User: The target is a PemK-like protein from Desulfitobacteriaceae.

Target sequence: MHWFSLGDVFYFDVGFDDIPEESKKRPAIIMIQEGEDLFILVSTTSVPPNDPPKYFDQFKIPIFNWRRSGFSKPSWGLGFKLIHVTRQELMGSVKKEDILGKIHITDFDILLSEIEHIHDN

Starting antibody Fv: VH: QVQLVQSGAEVKKPGSSVKVSCKASGYTFTNHYISWVRQAPGQGLEYLGIIVPATGVTNYNEKFKGRVTITADKSTSTAYMELSSLRSEDTAVYYCARIYVTKSGDYYSMDVWGQGTMVTVSS VL: DVVMTQSPLSLPVTLGQPASISCRSSQSLVDTNGNNWLYWFQQRPGQSPRRLIYKASTRASGVPDRFSGSGSGTDFTLKISRVEAEDVGVYYCMQDYTTPLTFGQGTKLEIK

Backbone model:
């Protein structure tokens, strides 16, 4: 049994497909924890910002330390969509083999700051 | 020809701030990143931080206790590094260097360097 | 922070002879794909650093083939097969596996 906490990175079915991906399951990151059992996740994409950028590329937040954080490709946090889950839901859907690692503290701080900026207005 | 040209040498007093510029030419400024590195006289190289010019996102070396601020001006293709609360140990040559970013988002550090800017901090 | 340790710190070499510089990292620099995020830079006297090698063994454009990089994980080597007068300077290893980016102390190469 994995004890989920802030900064954990794991494959998760995020239930939407508005960003091009090869798979519906993608890495997600625990960004906020409310008490022991409530989490807010941010999903990620390996699809780079467009050149020239499109409107939603402004919400793709680069993960500088993707190499050490369990990602296999350059990745961006998707700060515009927050996923609310319970510990019970994570324990029921996330297998040991889905656990990728932990995000670097400086990337966590950047992501959290950008999420707060996006959602406080 | 890809080139990074920095502002000129500075002499500063302890407690003041310095802002060094780095003008990029020969490539699309917003397609790649800019890093900052310093070298104290007779010493090695030390990373200060990175900026993503397209978005303004930065990553800083925590050693500098929030004294470093890196910015970019897309309209002039220029990056800036500001170091505040200067101390004598901040005397160094300050370099900008490009981080090359591929279309897939992979990156390769410091393929092109600026000429360096000497910053001297003395009473 | 990843500590990068070079040896030797001073390297006097006879012109035309080979040179070898070691770099050790305090943790592995290999990603999940097997790539090693280790760089070599050359700094000639009075000049900015210049990238020689990236990804441990890939020569940067315009770098002569007498320079080669090897190694994996935590142990890396830069070799110069035949030292020329223009090779005088300080050589640094660096990692960008994780932030902060960190450099070795430098190896000063001199002609005897």
């Amino acid at each position: 049994m994995h004890w989920f906490s802030l900064g954990d990175v794991f494959y998760f079915d995020v239930g939407f497909d508005d960003i091009p991906e090869e798979s519906k399951k993608r890495p997600a990151i625990i960004m906020i924890q409310e008490g022991e059992d409530l989490f807010i996740l941010v999903s990620t994409t390996s699809v780079p910002p467009n050149d020239p950028p499109k409107y939603f590329d402004q919400f793709k937040i680069p993960i500088f330390n993707w190499r050490r954080s369990g990602f296999s490709k350059p990745s961006w946090g998707l700060g515009f969509k927050l996923i609310h889950v319970t510990r019970q839901e994570l324990m029921g859907s996330v297998k040991k083999e889905d656990i990728l690692g932990k995000i670097h503290i400086t990337d966590f701080d950047i992501l959290l700051s950008e999420i707060e900026h996006i959602h406080d207005n | 020809q890809v080139q990074l040209v920095q502002s000129g040498a500075e002499v500063k007093k302890p407690g003041s701030s310095v802002k060094v510029s780095c003008k990029a030419s020969g490539y699309t400024f917003t397609n790649h990143y800019i890093s900052w590195v310093r070298q104290a006289p007779g010493q090695g190289l030390e990373y200060l931080g990175i900026i993503v010019p397209a978005t303004g996102v930065t990553n800083y070396n925590e050693k500098f206790k929030g004294r470093v601020t890196i910015t970019a001006d897309k309209s002039t293709s220029t990056a800036y590094m500001e170091l505040s609360s200067l101390r004598s140990e901040d005397t160094a040559v300050y370099y900008c260097a490009r981080i090359y970013v591929t279309k897939s988002g992979d990156y390769y550090s410091m393929d092109v360097w600026g000429q360096g800017t000497m910053v001297t901090v003395s009473s | 922070d990843v500590v990068m340790t070079q040896s030797p710190l001073s390297l006097p070499v006879t012109l035309g002879q080979p040179a070898s510089i070691s770099c050790r990292s305090s943790q592995s620099l290999v990603d999940t794909n097997g790539n090693n995020w280790l760089y070599w830079f050359q700094q000639r006297p009075g000049q900015s650093p210049r990238r020689l090698i990236y990804k441990a063994s890939t020569r940067a454009s315009g770098v002569p083939d007498r320079f080669s990089g090897s190694g994996s994980g935590t142990d890396f080597t830069l070799k110069i097969s035949r030292v020329e007068a223009e090779d005088v300077g300080v050589y640094y290893c660096m990692q960008d596996y994780t932030t902060p980016l960190t450099f070795g102390q430098g190896t000063k190469l001199e002609i005897k």

All structures and changes in binding here are predictions, not measurements.

With each chain numbered sequentially, is the light T99L variant predicted to bind the target more strongly?

Model: No, it appears to bind more weakly. In CDR-L3, light T99 hydrogen-bonds to target N65 and T106, and through its backbone to N65 and H104. Leucine packs against target F64 and T106 but keeps only the backbone bond to N65, suggesting that this polar spot needs the hydroxyl. The starting antibody remains the working design.

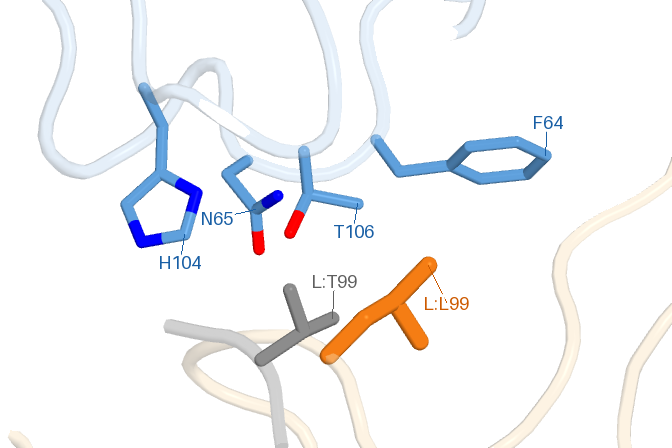
Light T99L is shown with the old side chain gray, the new one orange, and target F64, N65, H104 and T106 blue. Only one of the repeated predictions is pictured each time, with dashes for its possible hydrogen bonds; the discussion ignores those that don't recur across predictions.

User: If heavy D106F went into the binder, would the complex be more or less stable?

Model: More stable, by prediction. The aspartate in CDR-H3 rests against target P74, while phenylalanine reaches W66 as well. An aromatic ring plausibly suits those two rings better than a charge does. D106F enters the working design.

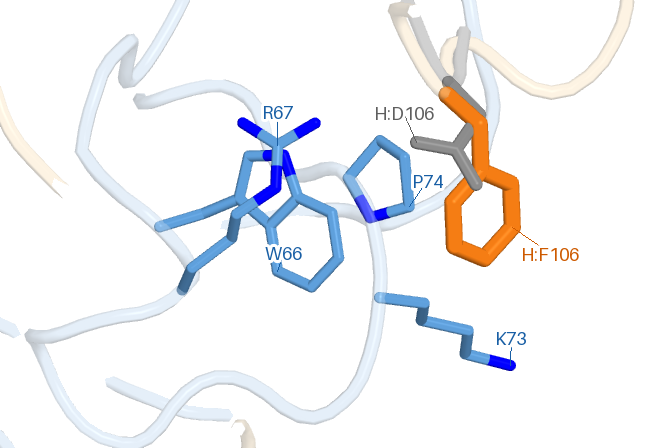
Heavy D106F is shown with target W66, R67, K73 and P74.

User: Pick the right word for the heavy V52S variant's binding: stronger or weaker?

Model: Weaker, as modelled. The CDR-H2 valine packs against target F64, whereas serine only grazes P62. Heavy N31 gains a hydrogen bond to target D51, but here that apparently cannot repay the lost hydrophobic contact. The working design is unchanged.

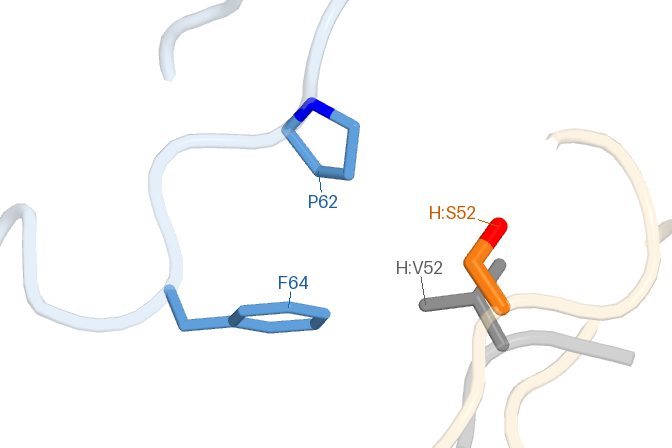
Heavy V52S is shown with target P62 and F64.

User: Give me a call on heavy F106G/light T58N: keep, cut, or indifferent?

Model: Cut; predicted binding worsens. Glycine gives up the packing against target W66 and P74, and neighbouring heavy Y107 loses its hydrogen bonds to target F64 and R67. Light position 58, in CDR-L2, has no lasting contact either way. That points toward the glycine, though the pair does not isolate it.

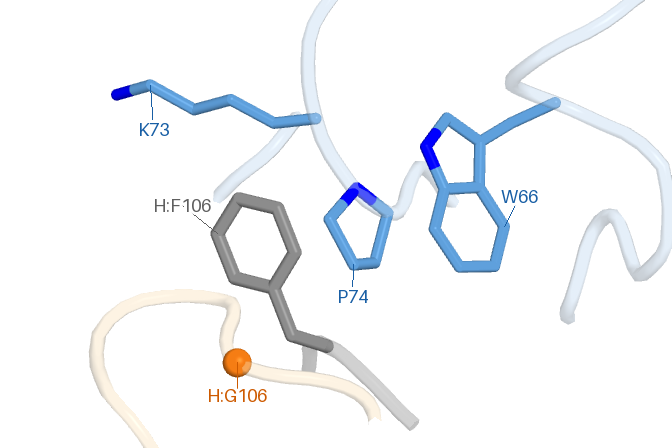
Heavy F106G is shown with target W66, K73 and P74.

User: Is heavy Y33F/heavy V52S/light T58N expected to increase affinity?

Model: Yes, an increase is expected, and all three join the working design. In CDR-H1, heavy F33 keeps the tyrosine's contact with target F64 and adds P62. Heavy position 52 trades target F64 for P62, while light N58 still makes no stable contact. Heavy T28 and N31 gain hydrogen bonds to target D51, although heavy F106 lets go of target W66 and two hydrogen bonds elsewhere disappear.

Removing the ring's hydroxyl while shrinking its neighbour may let these loops settle around target P62, but no single substitution can take the credit.

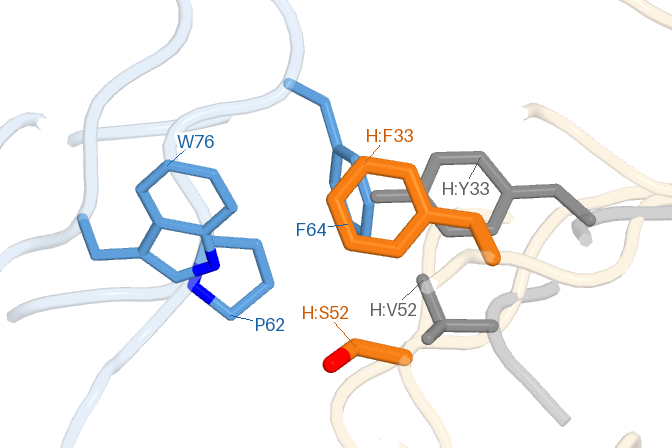
Heavy Y33F/V52S is shown with target P62, F64 and W76.

User: Should I prioritize light W37I when choosing which binders to make?

Model: No particular reason; predicted binding is about unchanged. The CDR-L1 tryptophan lies against target W66 and R67, and isoleucine retains only R67. That arginine's salt bridge passes from light D96 to light D31, which may cushion the change. The tryptophan stays.

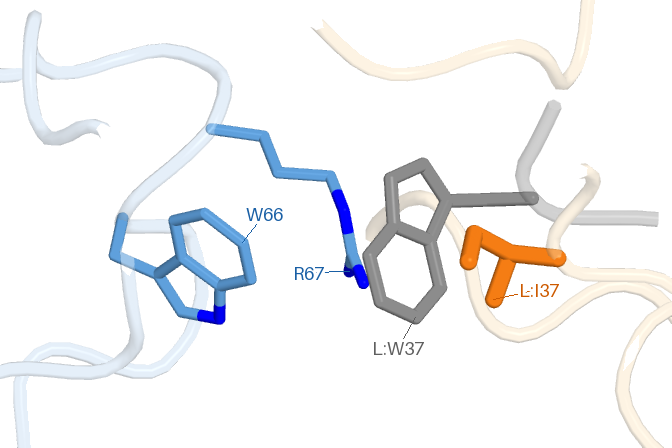
Light W37I is shown with target W66 and R67.

User: Is the heavy G105F variant predicted to bind more strongly?

Model: No, it appears to bind more weakly. This CDR-H3 glycine brushes target P74, and phenylalanine finds no consistent partner. The contacts do little to explain the drop, though the loop may need glycine's flexibility. Heavy G105 is retained.

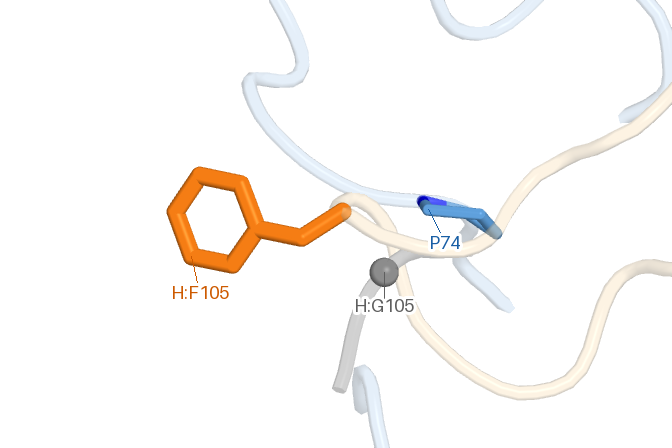
Heavy G105F is shown with target P74.

User: If heavy N31W/I50F/V101T went in, would the complex be more or less stable?

Model: Much less stable, by prediction. In the working design, heavy N31 hydrogen-bonds to target D51, heavy I50 meets target F64, and heavy V101 meets target W76. The variant docks differently, with its tryptophan on target V14 and K81, its phenylalanine on Y55 and F56, and its threonine just reaching K81. The added bulk may not fit the original site, but the effects cannot be separated. None is kept.

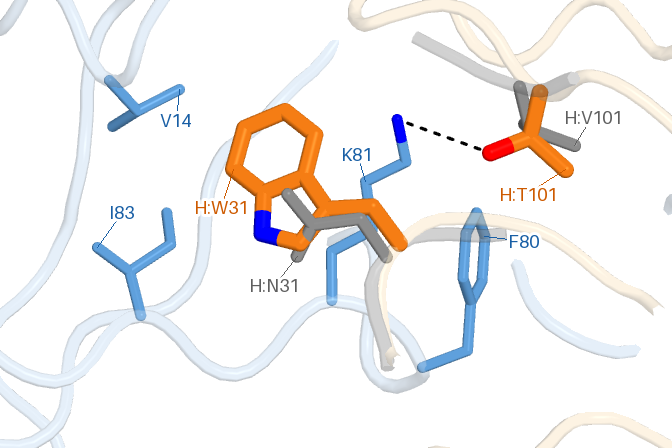
Heavy N31W/V101T is shown with target V14, F80, K81 and I83, with the old binder laid onto the new pose.

User: Stronger or weaker for heavy T28N/light D96H/light T98F?

Model: Far weaker in the prediction, so all are dropped. Heavy T28 normally hydrogen-bonds to target D51, light D96 forms a salt bridge with target R67, and light T98 hydrogen-bonds to target N65. Disturbing three polar contacts together is a plausible cause, but the variant cannot be placed reliably, so its contacts are unknown.

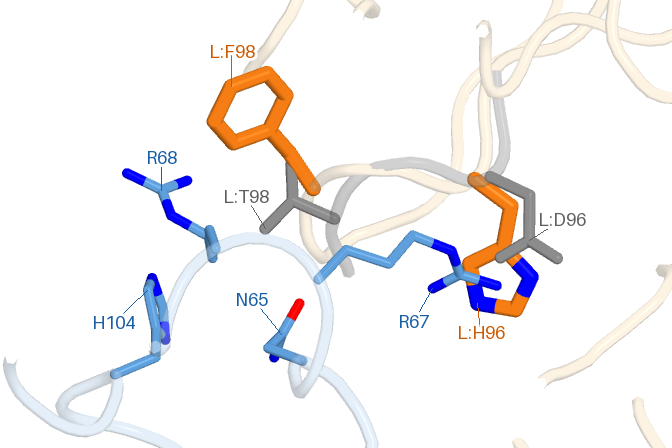
Light D96H/T98F is shown with target N65, R67, R68 and H104, with the variant laid onto the earlier design's pose.

User: What is the call on heavy S52T: keep, cut, or indifferent?

Model: Cut; computed binding worsens sharply. Threonine keeps serine's contact with target P62 and adds F64. However, heavy T28, F33 and V101 lose their packing against target P53, P62 and W76, respectively. In this arrangement, the extra methyl group seems to buy a local contact at the expense of the fit across other loops.

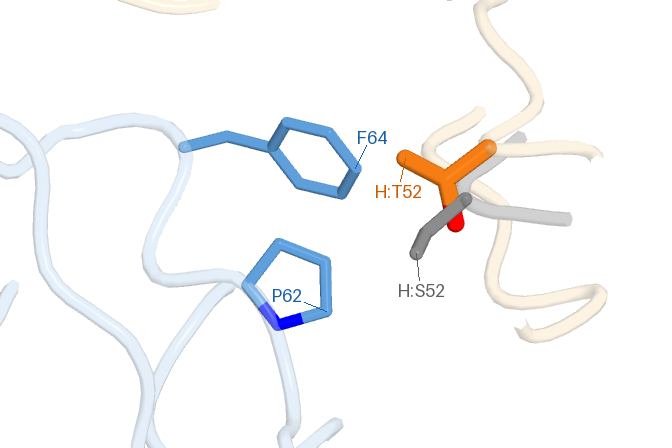
Heavy S52T is shown with target P62 and F64.

User: Is heavy F106G/light Y97N expected to increase affinity?

Model: Yes, an increase is expected, and both enter the working design. Heavy F106 by now only skims target P74, as does glycine, so removing the ring probably costs less than in round four. In CDR-L3, the tyrosine's packing against target R67 and R68 gives way to asparagine's faint contact with those residues and N65. Heavy F33 gains target W76. Trimming two large rings may let the antibody seat better, though neither substitution is isolated.

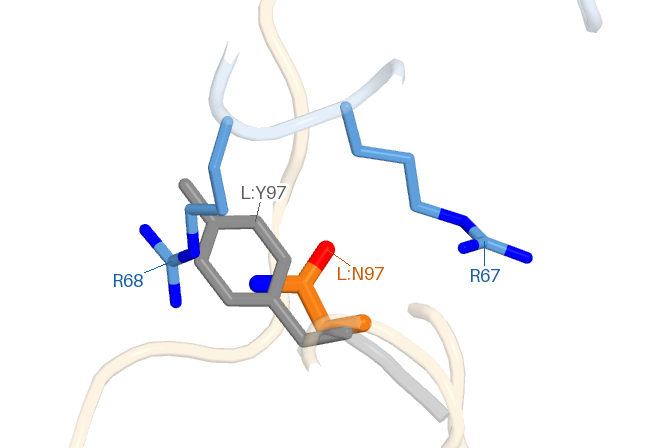
Light Y97N is shown with target R67 and R68.

User: Should I prioritize light D96E?

Model: No particular reason; modelled binding is about the same. Glutamate preserves both the salt bridge and the backbone hydrogen bond to target R67, and adds some packing against it. Either acid seems able to serve this arginine, so the aspartate stays.

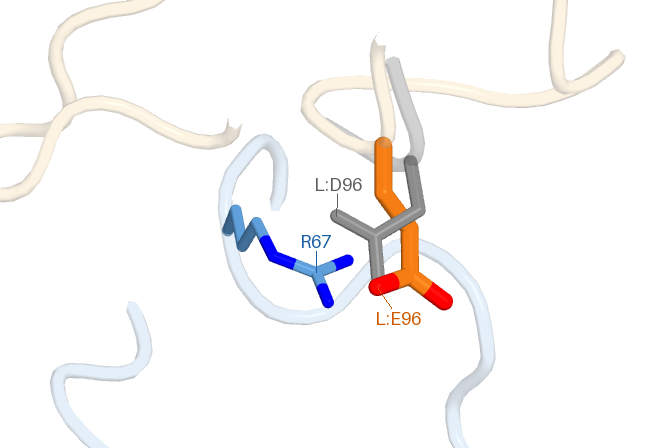
Light D96E is shown with target R67.

User: Is the light N97V variant predicted to bind more strongly?

Model: No, it appears comparable. Where asparagine makes only glancing contact, valine packs against target R67 and R68 and forms a backbone hydrogen bond to R67. The contacts do not explain why this brings no gain. The working design keeps asparagine.

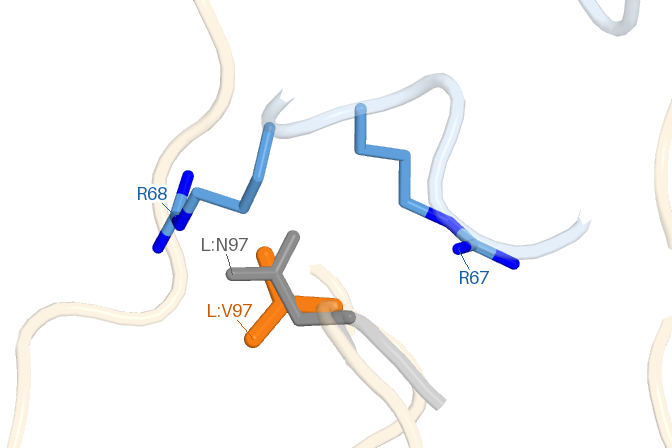
Light N97V is shown with target R67 and R68.

User: With heavy G106T, would the complex be more or less stable?

Model: Less stable, as computed. Threonine hardly touches target P74, just like glycine, while heavy F33 loses target W76 and heavy K103 loses target P48. A branched side chain may restrict CDR-H3 without offering useful packing in return. Glycine stays.

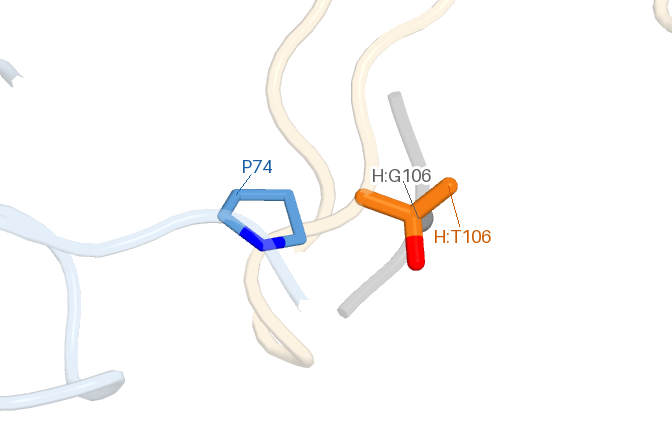
Heavy G106T is shown with target P74.

User: Pick the word for light D96E/N97V: stronger or weaker?

Model: Neither; predicted binding is about equal. Glutamate maintains the aspartate's bonds to target R67, and valine turns a faint touch on target R68 into packing. Each is neutral alone, and together they show no hidden benefit, so neither is adopted.

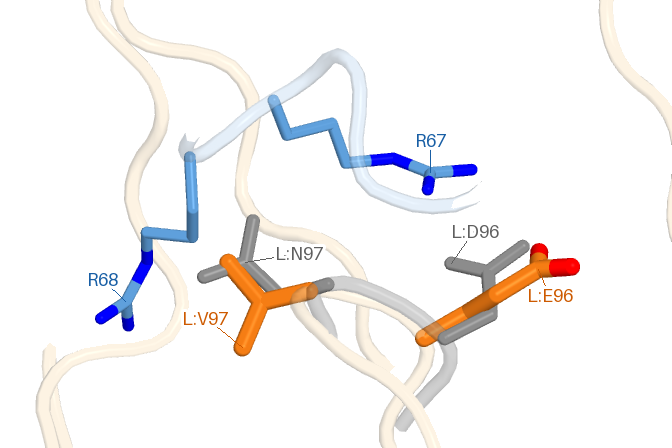
Light D96E/N97V is shown with target R67 and R68.

User: Is heavy V57F expected to increase affinity?

Model: No; a large decrease is expected. This CDR-H2 valine sits against target P62 and E114. Phenylalanine also reaches target I61 and I110, but the antibody shifts on the target. The ring probably needs more room than the site offers, so valine remains.

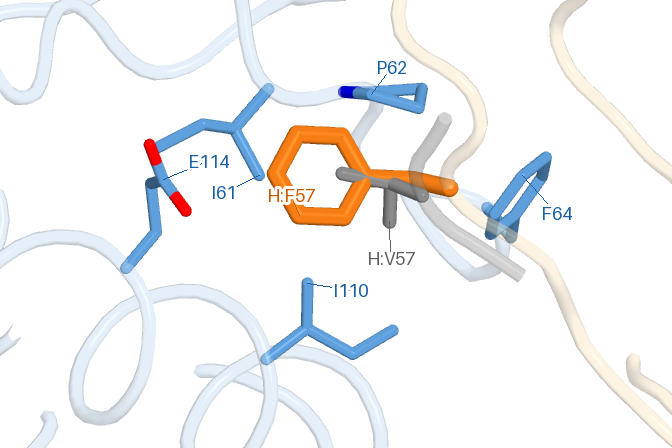
Heavy V57F is shown with target I61, P62, F64, I110 and E114.

User: Should I prioritize heavy F33V/heavy T58W/light D96E?

Model: No, deprioritize it; predicted binding falls steeply. Heavy F33 normally spans target P62, F64 and W76, while heavy T58 only grazes target F64 and I110. The variant has no dependable modelled position. Light D96E, facing target R67, is neutral alone, so suspicion falls on the lost ring, the bulky tryptophan, or both. The working design stands.

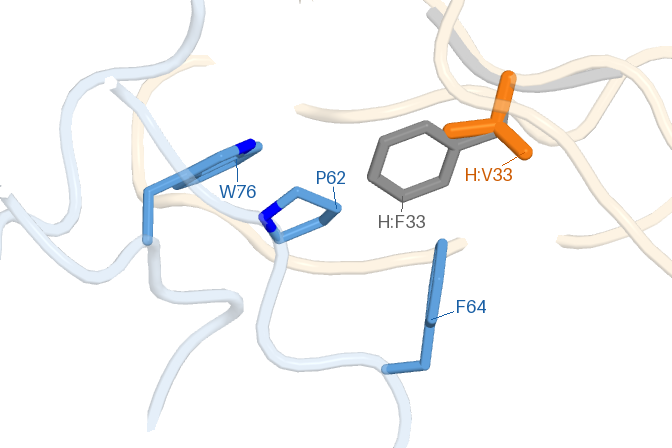
Heavy F33V is shown with target P62, F64 and W76, with the variant laid onto the earlier design's pose.

User: Which design comes out best overall?

Model: The one carrying heavy Y33F/V52S/D106G and light T58N/Y97N. It is predicted to bind far better than the starting antibody, with a confidently modelled interface.

Final sequence: VH: QVQLVQSGAEVKKPGSSVKVSCKASGYTFTNHFISWVRQAPGQGLEYLGIISPATGVTNYNEKFKGRVTITADKSTSTAYMELSSLRSEDTAVYYCARIYVTKSGGYYSMDVWGQGTMVTVSS VL: DVVMTQSPLSLPVTLGQPASISCRSSQSLVDTNGNNWLYWFQQRPGQSPRRLIYKASNRASGVPDRFSGSGSGTDFTLKISRVEAEDVGVYYCMQDNTTPLTFGQGTKLEIK

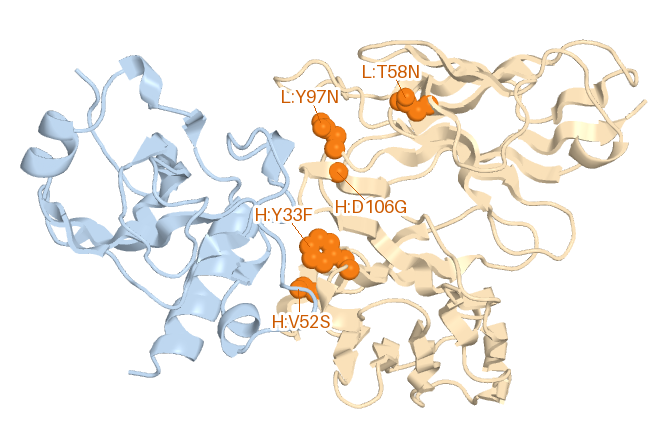
The whole final complex is shown with the target pale blue, the binder pale orange, and the side chains that differ from the start as orange spheres.

User: What does this target want from a binder?

Model: The predictions favor close hydrophobic packing over target P62, F64 and W76. Phenylalanine at heavy 33 spans all three, supported by aliphatic heavy I50, V57 and V101. Heavy 52 depends on its surroundings: valine beats serine in the design with heavy Y33, while serine far outperforms threonine in the one with heavy F33.

Around that patch, they favor matched polar groups. Heavy T28 and N31 hydrogen-bond to target D51, light T98 and T99 do so to target N65, and either acid at light 96 pairs with target R67. Heavy Y107 and light W37 cover target W66 and R67, although isoleucine is tolerated at light 37. Light 97 accepts asparagine or valine. In CDR-H3, glycine suits heavy 105 and 106, and a ring at 106 seems useful only while it reaches target W66.

The predictions disfavor a large ring at heavy 57 or 105, leucine at light 99, and combinations that replace several polar contacts or bring bulky residues near target F64. More contacts at one position are a poor bargain when the surrounding loops lose their fit.